Target, the CRISPR type III-B/RAMP module-associated protein Cmr5 from Sulfolobales: MQIEAKKVAALYARWLRLPEDALFHGGRGPVMKIYDALKSAKNKDDIKSILDLSKYEMEKQTLNDLTRLVNEILNRIQNMNDSDAVAFTLEVFRYFQIALATKIEDIKKGYWA

Starting minibinder, 76 residues: MESELERRRRALYREARRARAEVRRRLREDPGEKSYTSAADLLREMIDLLARGGISEERLRRAEDVKELLRLWVLD

Predicted complex (target, then binder):
């Protein structure tokens, strides 16, 4: 579970066109707001509600790129129970923020803070 | 005369197409493998991105990084 969340996070963090917008958009950006909300998520319905990207302000390019991440997460949690789905999703967004600040060589070696 | 950036774009486009074909072949043998489904989807989007010129060096470099991670984690 944890290793798969790291891989998903790294792939999609590298795929972002506007990483600054994902983190900061007139204050906290969509990634930070989602991560904070996920700390209180209890089940998959909460996850789906929090991951509704229409709730957050961001550039169009960021919306498109984060939609791909959200779809990936929703596909992976489909067969998980609520507890595992919450844990997985929270870990993806935690590692996503870390991966944005991590050199590609360290990602390839599995070195995460 | 083709610029270095354009040469790299075309090379990655060909690599991404080959990688997607291989992932789709593996998916036929293992249809429930979510890592193959995910890789195929991402490579599809990469191919679409690279189909046209005008890509920035930064965007191309990030796409190259993603392709290398997929090679290491999914195909190898």
């Amino acid at each position: 579970m944890q290793i798969e969340a790291k891989k998903v996070a790294a792939l999609y963090a590298r795929w972002l066109r506007l990483p600054e917008d994902a983190l900061f958009h007139g204050g906290r950006g969509p990634v930070m707001k989602i991560y904070d909300a996920l700390k209180s998520a209890k089940n998959k319905d909460d996850i789906k509600s929090i991951l509704d990207l229409s709730k957050y302000e961001m550039e169009k390019q960021t919306l498109n790129d984060l939609t791909r991440l959200v779809n990936e997460i929703l596909n992976r949690i489909q067969n998980m129970n609520d507890s595992d789905a919450v844990a997985f999703t929270l870990e993806v967004f935690r590692y996503f923020q870390i991966a944005l600040a991590t050199k590609i060589e360290d990602i390839k070696k599995g070195y995460w803070a | 005369m083709e610029s270095e950036l354009e040469r790299r774009r075309r090379a990655l486009y060909r690599e991404a197409r080959r990688a997607r074909a291989e992932v789709r072949r593996r998916l036929r043998e293992d249809p429930g493998e979510k890592s193959y489904t995910s890789a195929a989807d991402l490579l599809r989007e990469m191919i679409d991105l690279l189909a046209r010129g005008g890509i920035s060096e930064e965007r191309l470099r990030r796409a190259e990084d993603v392709k290398e991670l997929l090679r290491l984690w999914v195909l190898d």

The site on Cmr5 was mostly helical. It combined a hydrophobic patch (A10, L11, Y12, W15, I104 and I107) with basic residues (K7, R14, R17, R68, R76 and K108) and a polar stretch around E72 and N75. The binder's second helix reached that polar stretch, R68 and W15, while its third helix lay across W15, R14, L11 and the two isoleucines.

All structures and outcomes here were computed, so they are predictions of binding and not measurements. Each trial was compared with the parent sequence, meaning the best design up to that point, and mutations always refer to the binder.

Trial 1 made E58R in the third helix, and it ranked higher than the starting design. Neither side chain held a steady contact with Cmr5, so direct interactions did not explain the gain. Elsewhere, binder K34 came to rest against target R76, binder S38 gained a hydrogen bond to that arginine, and binder E68 met target K108. The mutation may have shifted how the helices sat, and it was carried forward.

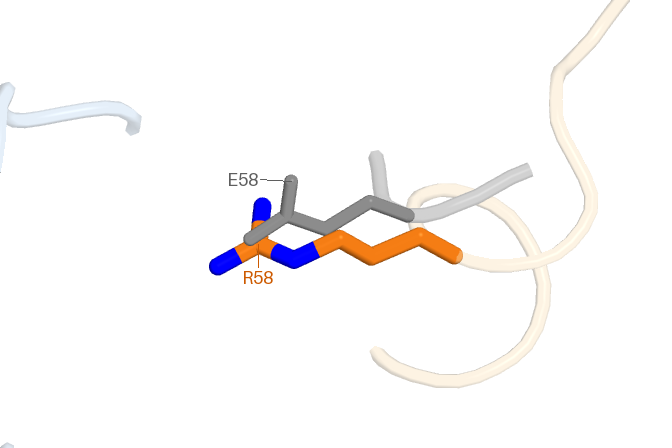
E58R, with no target residue near enough to draw; close-ups show the old side chain in gray, the new one in orange and target residues in blue. Each close-up shows one of several predicted models, with close polar atoms joined by dashes; the text follows the consensus of the predictions, so the two can differ.

In trial 2, S38T in the second helix was expected to help. The serine had hydrogen bonded to target E72 and R76, and threonine preserved those bonds while also pressing against E72. Its extra methyl group probably improved the fit without sacrificing the hydroxyl. The backbone of binder K34 gained a hydrogen bond to R76 too, although binder D41 now sat near the similarly charged E72. T38 joined R58 in the parent sequence.

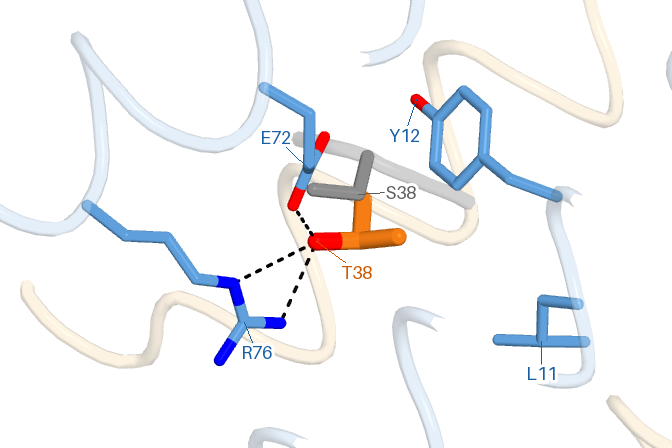
S38T with target L11, Y12, E72 and R76.

Trial 3 tried D65E in the third helix, which the calculation strongly disfavored. The aspartate had formed a salt bridge with target R14 and lain against both R14 and I104. With glutamate, the binder could not be placed reliably on the target. Since the charge was unchanged, the likely problem was that an extra methylene did not fit there.

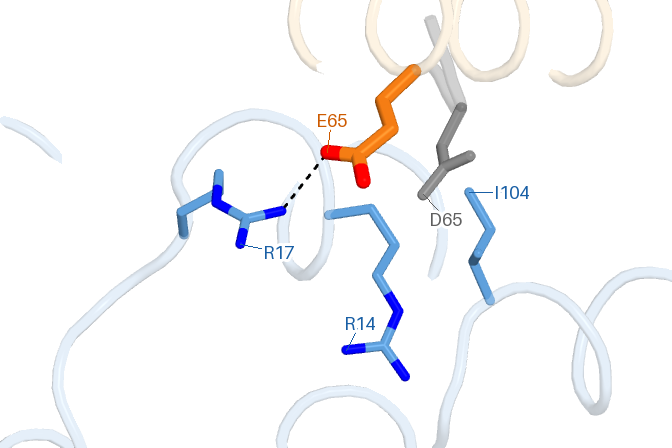
D65E beside target R14, R17 and I104.

K34D, A63M and L69Y went in together in trial 4, and the variant ranked far lower. Binder D34 still touched target R76 but lacked the backbone hydrogen bond that K34 had made. M63 leaned on target W15, which alanine had only grazed. Y69 kept target L11, I104 and I107, added A10 and R14, and lost K108. The bulky tyrosine may have fitted poorly, but no single mutation could be blamed.

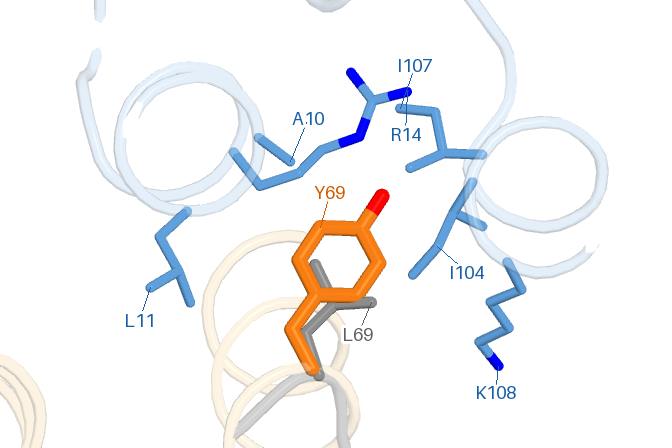
L69Y among target A10, L11, R14, I104, I107 and K108.

Trial 5 combined D65W, L70F and W73D, all in the third helix, and was expected to hurt badly. No dependable binding arrangement emerged. In the parent sequence, D65 paired with target R14, L70 touched L11, and W73 covered K7, A10, L11 and I107. Swapping the small acid for a large ring and putting a charge on a mostly nonpolar surface were both plausible causes.

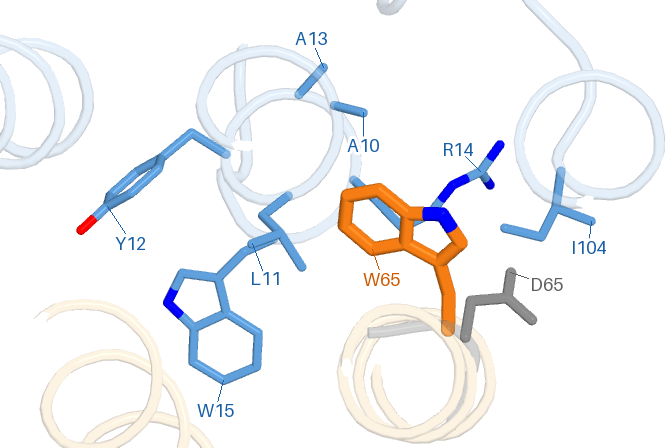
D65W, overlaid on the parent sequence's pose, with target residues including L11, R14, W15 and I104.

With T38S, D65E and W73F, trial 6 ranked far below the parent sequence. Again the model could not settle on a complex. The set undid the threonine next to target E72, shrank the ring over L11 and I107, and lengthened the acid beside R14. D65E had produced a similar result alone, so this said little about the other two mutations.

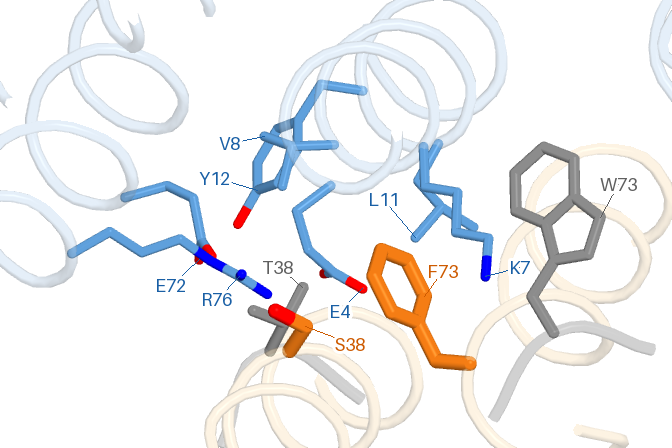
W73F and T38S, overlaid on the parent sequence's pose, with target residues including K7, L11, E72 and R76.

The calculation also heavily disfavored trial 7, made up of E45S, R59A and L69F. The binder's position was too uncertain to read new contacts. Previously, E45 had formed a salt bridge with target R68 and a hydrogen bond to W15. R59 had bonded to the W15 backbone and lain along W15 and R17, despite sharing the latter's charge. Shortening both presumably weakened the hold around W15, while phenylalanine may have crowded the space L69 filled by target L11, I104 and I107.

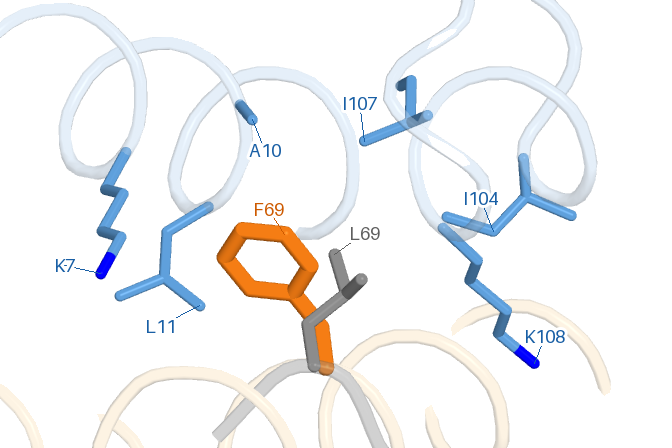
L69F with target K7, A10, L11, I104, I107 and K108.

Trial 8, L72M, left the ranking essentially unchanged. Both leucine and methionine rested against target K108, and either could plausibly cover the nonpolar stem of a lysine. The parent sequence kept its leucine.

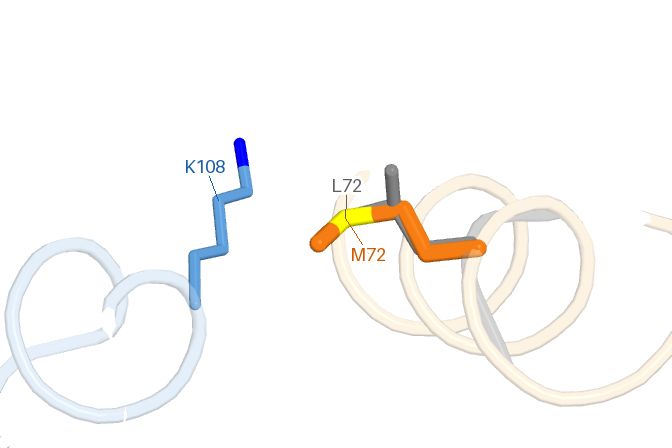
L72M next to target K108.

W73F was tested alone in trial 9 and ranked about level with the parent sequence. Phenylalanine still covered target K7, A10 and L11, though it no longer reached I107, and binder L69 lost touch with L11. A smaller aromatic ring was apparently enough here, which further implicated D65E in trial 6. The mutation was not kept.

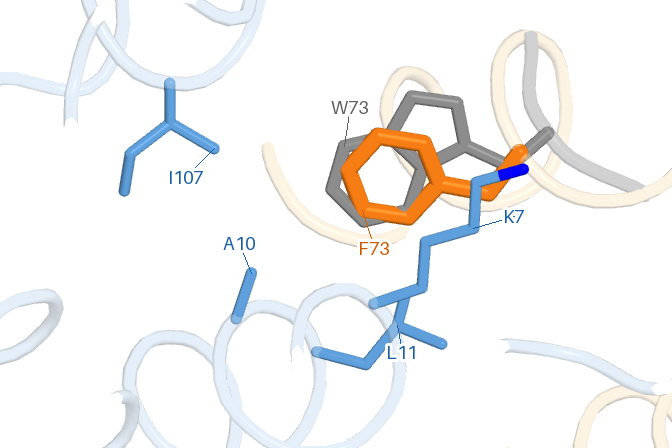
W73F against target K7, A10, L11 and I107.

Trial 10 introduced S35L, L49A and L70F, which together were expected to hurt a great deal. Serine at 35 had just brushed target R76, and leucine found no consistent partner. A49 still met target W15, and F70 still met L11. The contacts changed too little to explain the drop, although alanine would cover less of W15 and phenylalanine would need more room than leucine.

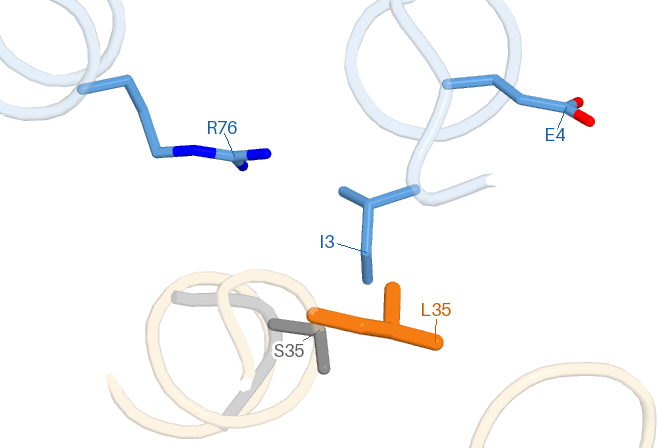
S35L near target I3, E4 and R76.

In trial 11, M46Y in the second helix ranked much lower. Tyrosine sat against target W15 as methionine had, but neighboring binder E45 lost its hydrogen bond to that tryptophan. A flexible methionine can mold itself around an indole, so the rigid ring may have disturbed the fit around W15.

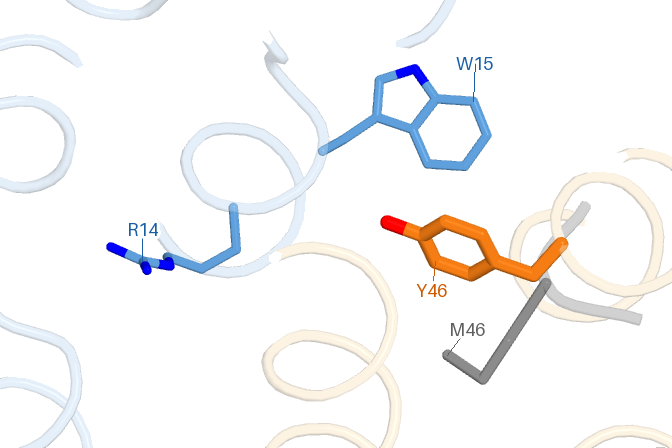
M46Y with target R14 and W15.

D65R, in trial 12, was strongly disfavored by the calculation. No trustworthy model of the complex resulted. The mutation replaced target R14's salt bridge partner with a long, positive side chain, so repulsion and crowding beside I104 could both have contributed.

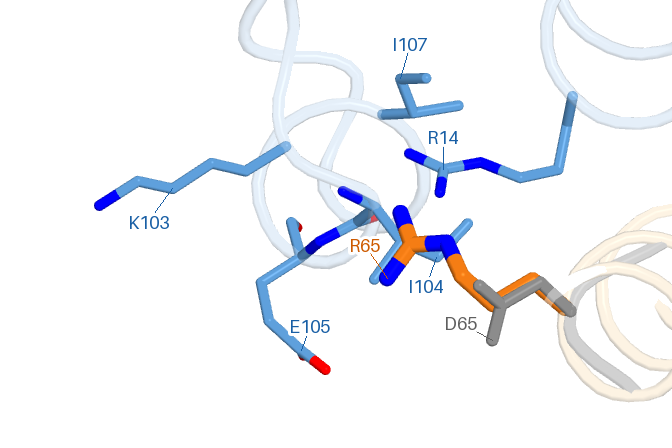
D65R, overlaid on the parent sequence's pose, with target residues including R14, K103, I104 and I107.

Trial 13 made T38D and ranked far lower. The aspartate formed a salt bridge with target R76, but it gave up threonine's hydrogen bonds and put a negative charge against target E72. Binder K34 lost its hold on R76, and binder E45 lost its bond to W15. New contacts from binder R58 to target E20 and binder R62 to target P19 suggested that the binder had shifted. A neutral hydroxyl, able to donate to an acid and accept from an arginine, seemed better suited between these opposite charges.

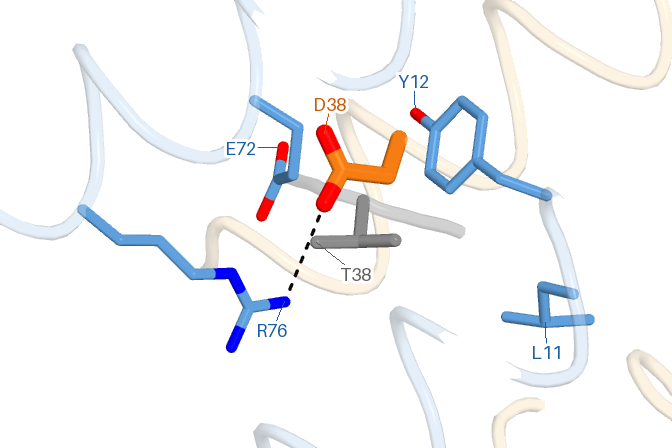
T38D with target L11, Y12, E72 and R76.

Trial 14 tested D65T, which was expected to hurt severely. The binder again had no well-defined placement. Threonine is close to aspartate in size, but it is branched and lacks a charge to pair with target R14. Together with the glutamate and arginine results, this suggested that the spot between R14 and I104 called for both aspartate's compact shape and its charge.

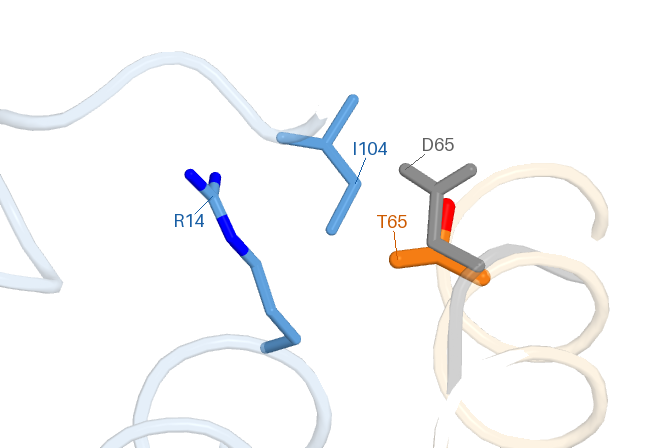
D65T beside target R14 and I104.

Trial 15 brought together S35D, D41F and R62Q, and the calculation favored it. D35 turned a glancing contact with target R76 into a salt bridge. F41 removed the acid near target E72 and settled against Y12 and R68, whose ring and long side chain suit an aromatic partner. R62 had hydrogen bonded to the backbone of target A13 and R14, but its charge lay close to that of R14, whereas neutral Q62 only skimmed R14, L16 and R17. Binder K34 also gained packing and another hydrogen bond with target N75. Relief of like charges and new contacts could both have helped, but their shares could not be separated. All three mutations entered the parent sequence.

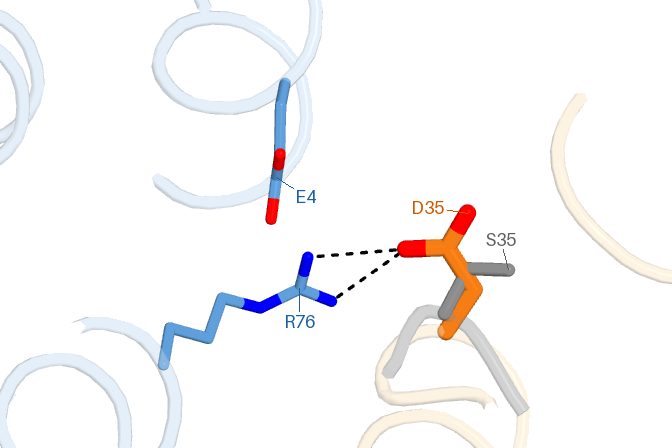
S35D with target E4 and R76.

Trial 16, with E45F, L69Q and L70M, ranked far below that new parent sequence. The model found no convincing way to seat the binder. Phenylalanine could not reproduce E45's salt bridge to target R68 or its hydrogen bond to W15. Glutamine put a polar group where L69 had met target L11, I104 and I107, and methionine altered the neighboring contact with L11. Any of these could have contributed.

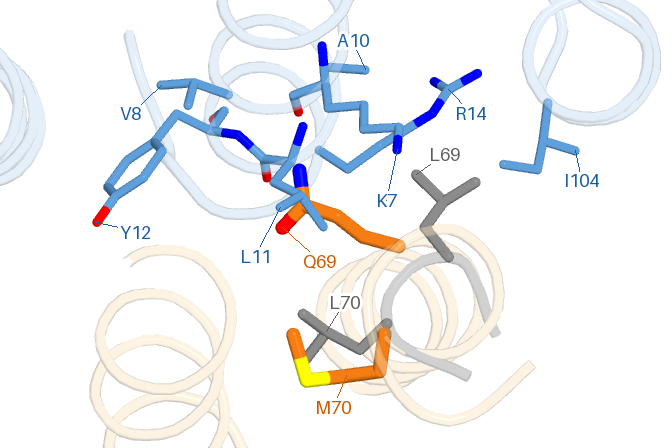
L69Q and L70M, overlaid on the parent sequence's pose, with target residues including A10, L11, R14 and I104.

The best design was therefore the one from trial 15, carrying S35D, S38T, D41F, E58R and R62Q. It ranked far higher than the start, and its interface was predicted with confidence.

Final sequence: MESELERRRRALYREARRARAEVRRRLREDPGEKDYTTAAFLLREMIDLLARGGISERRLRQAEDVKELLRLWVLD

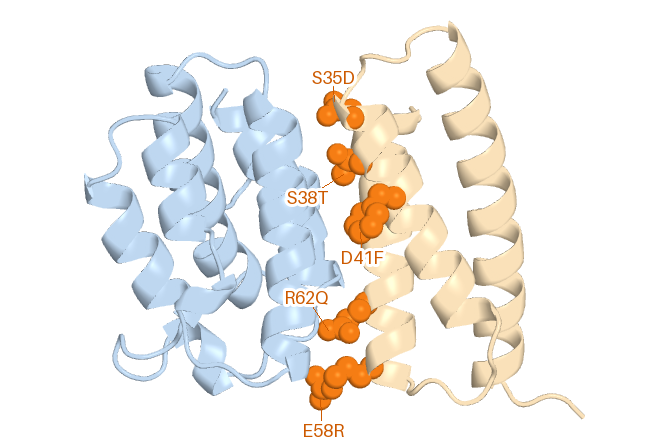
The final complex, with the target in pale blue, the binder in pale orange and side chains that differ from the start as orange spheres.

For this target, the predictions favored a nonpolar center with carefully matched polar edges. Binder L42, M46, L49 and V66 surrounded target W15, while L69, L70 and W73 covered the patch around L11. Phenylalanine could stand in at 73, and methionine at 72. Aspartate at 65 was the clearest preference, even though the final model showed it lying against target R14 and I104 without the earlier salt bridge. At the edges, the favored design had threonine at 38 between target E72 and R76, K34 by N75, E45 linking R68 and W15, and R59 bonded to the W15 backbone. An acid at 35, an aromatic at 41 and a neutral residue at 62 were favored as a set, and arginine at 58 was favored without a steady contact of its own.

The calculation argued against replacing D65, even with glutamate, placing an acid at 38, or putting tyrosine at 46. Variants that changed E45, L69 or L70 also ranked far lower, but each carried other mutations, so the case for preserving those residues was less direct.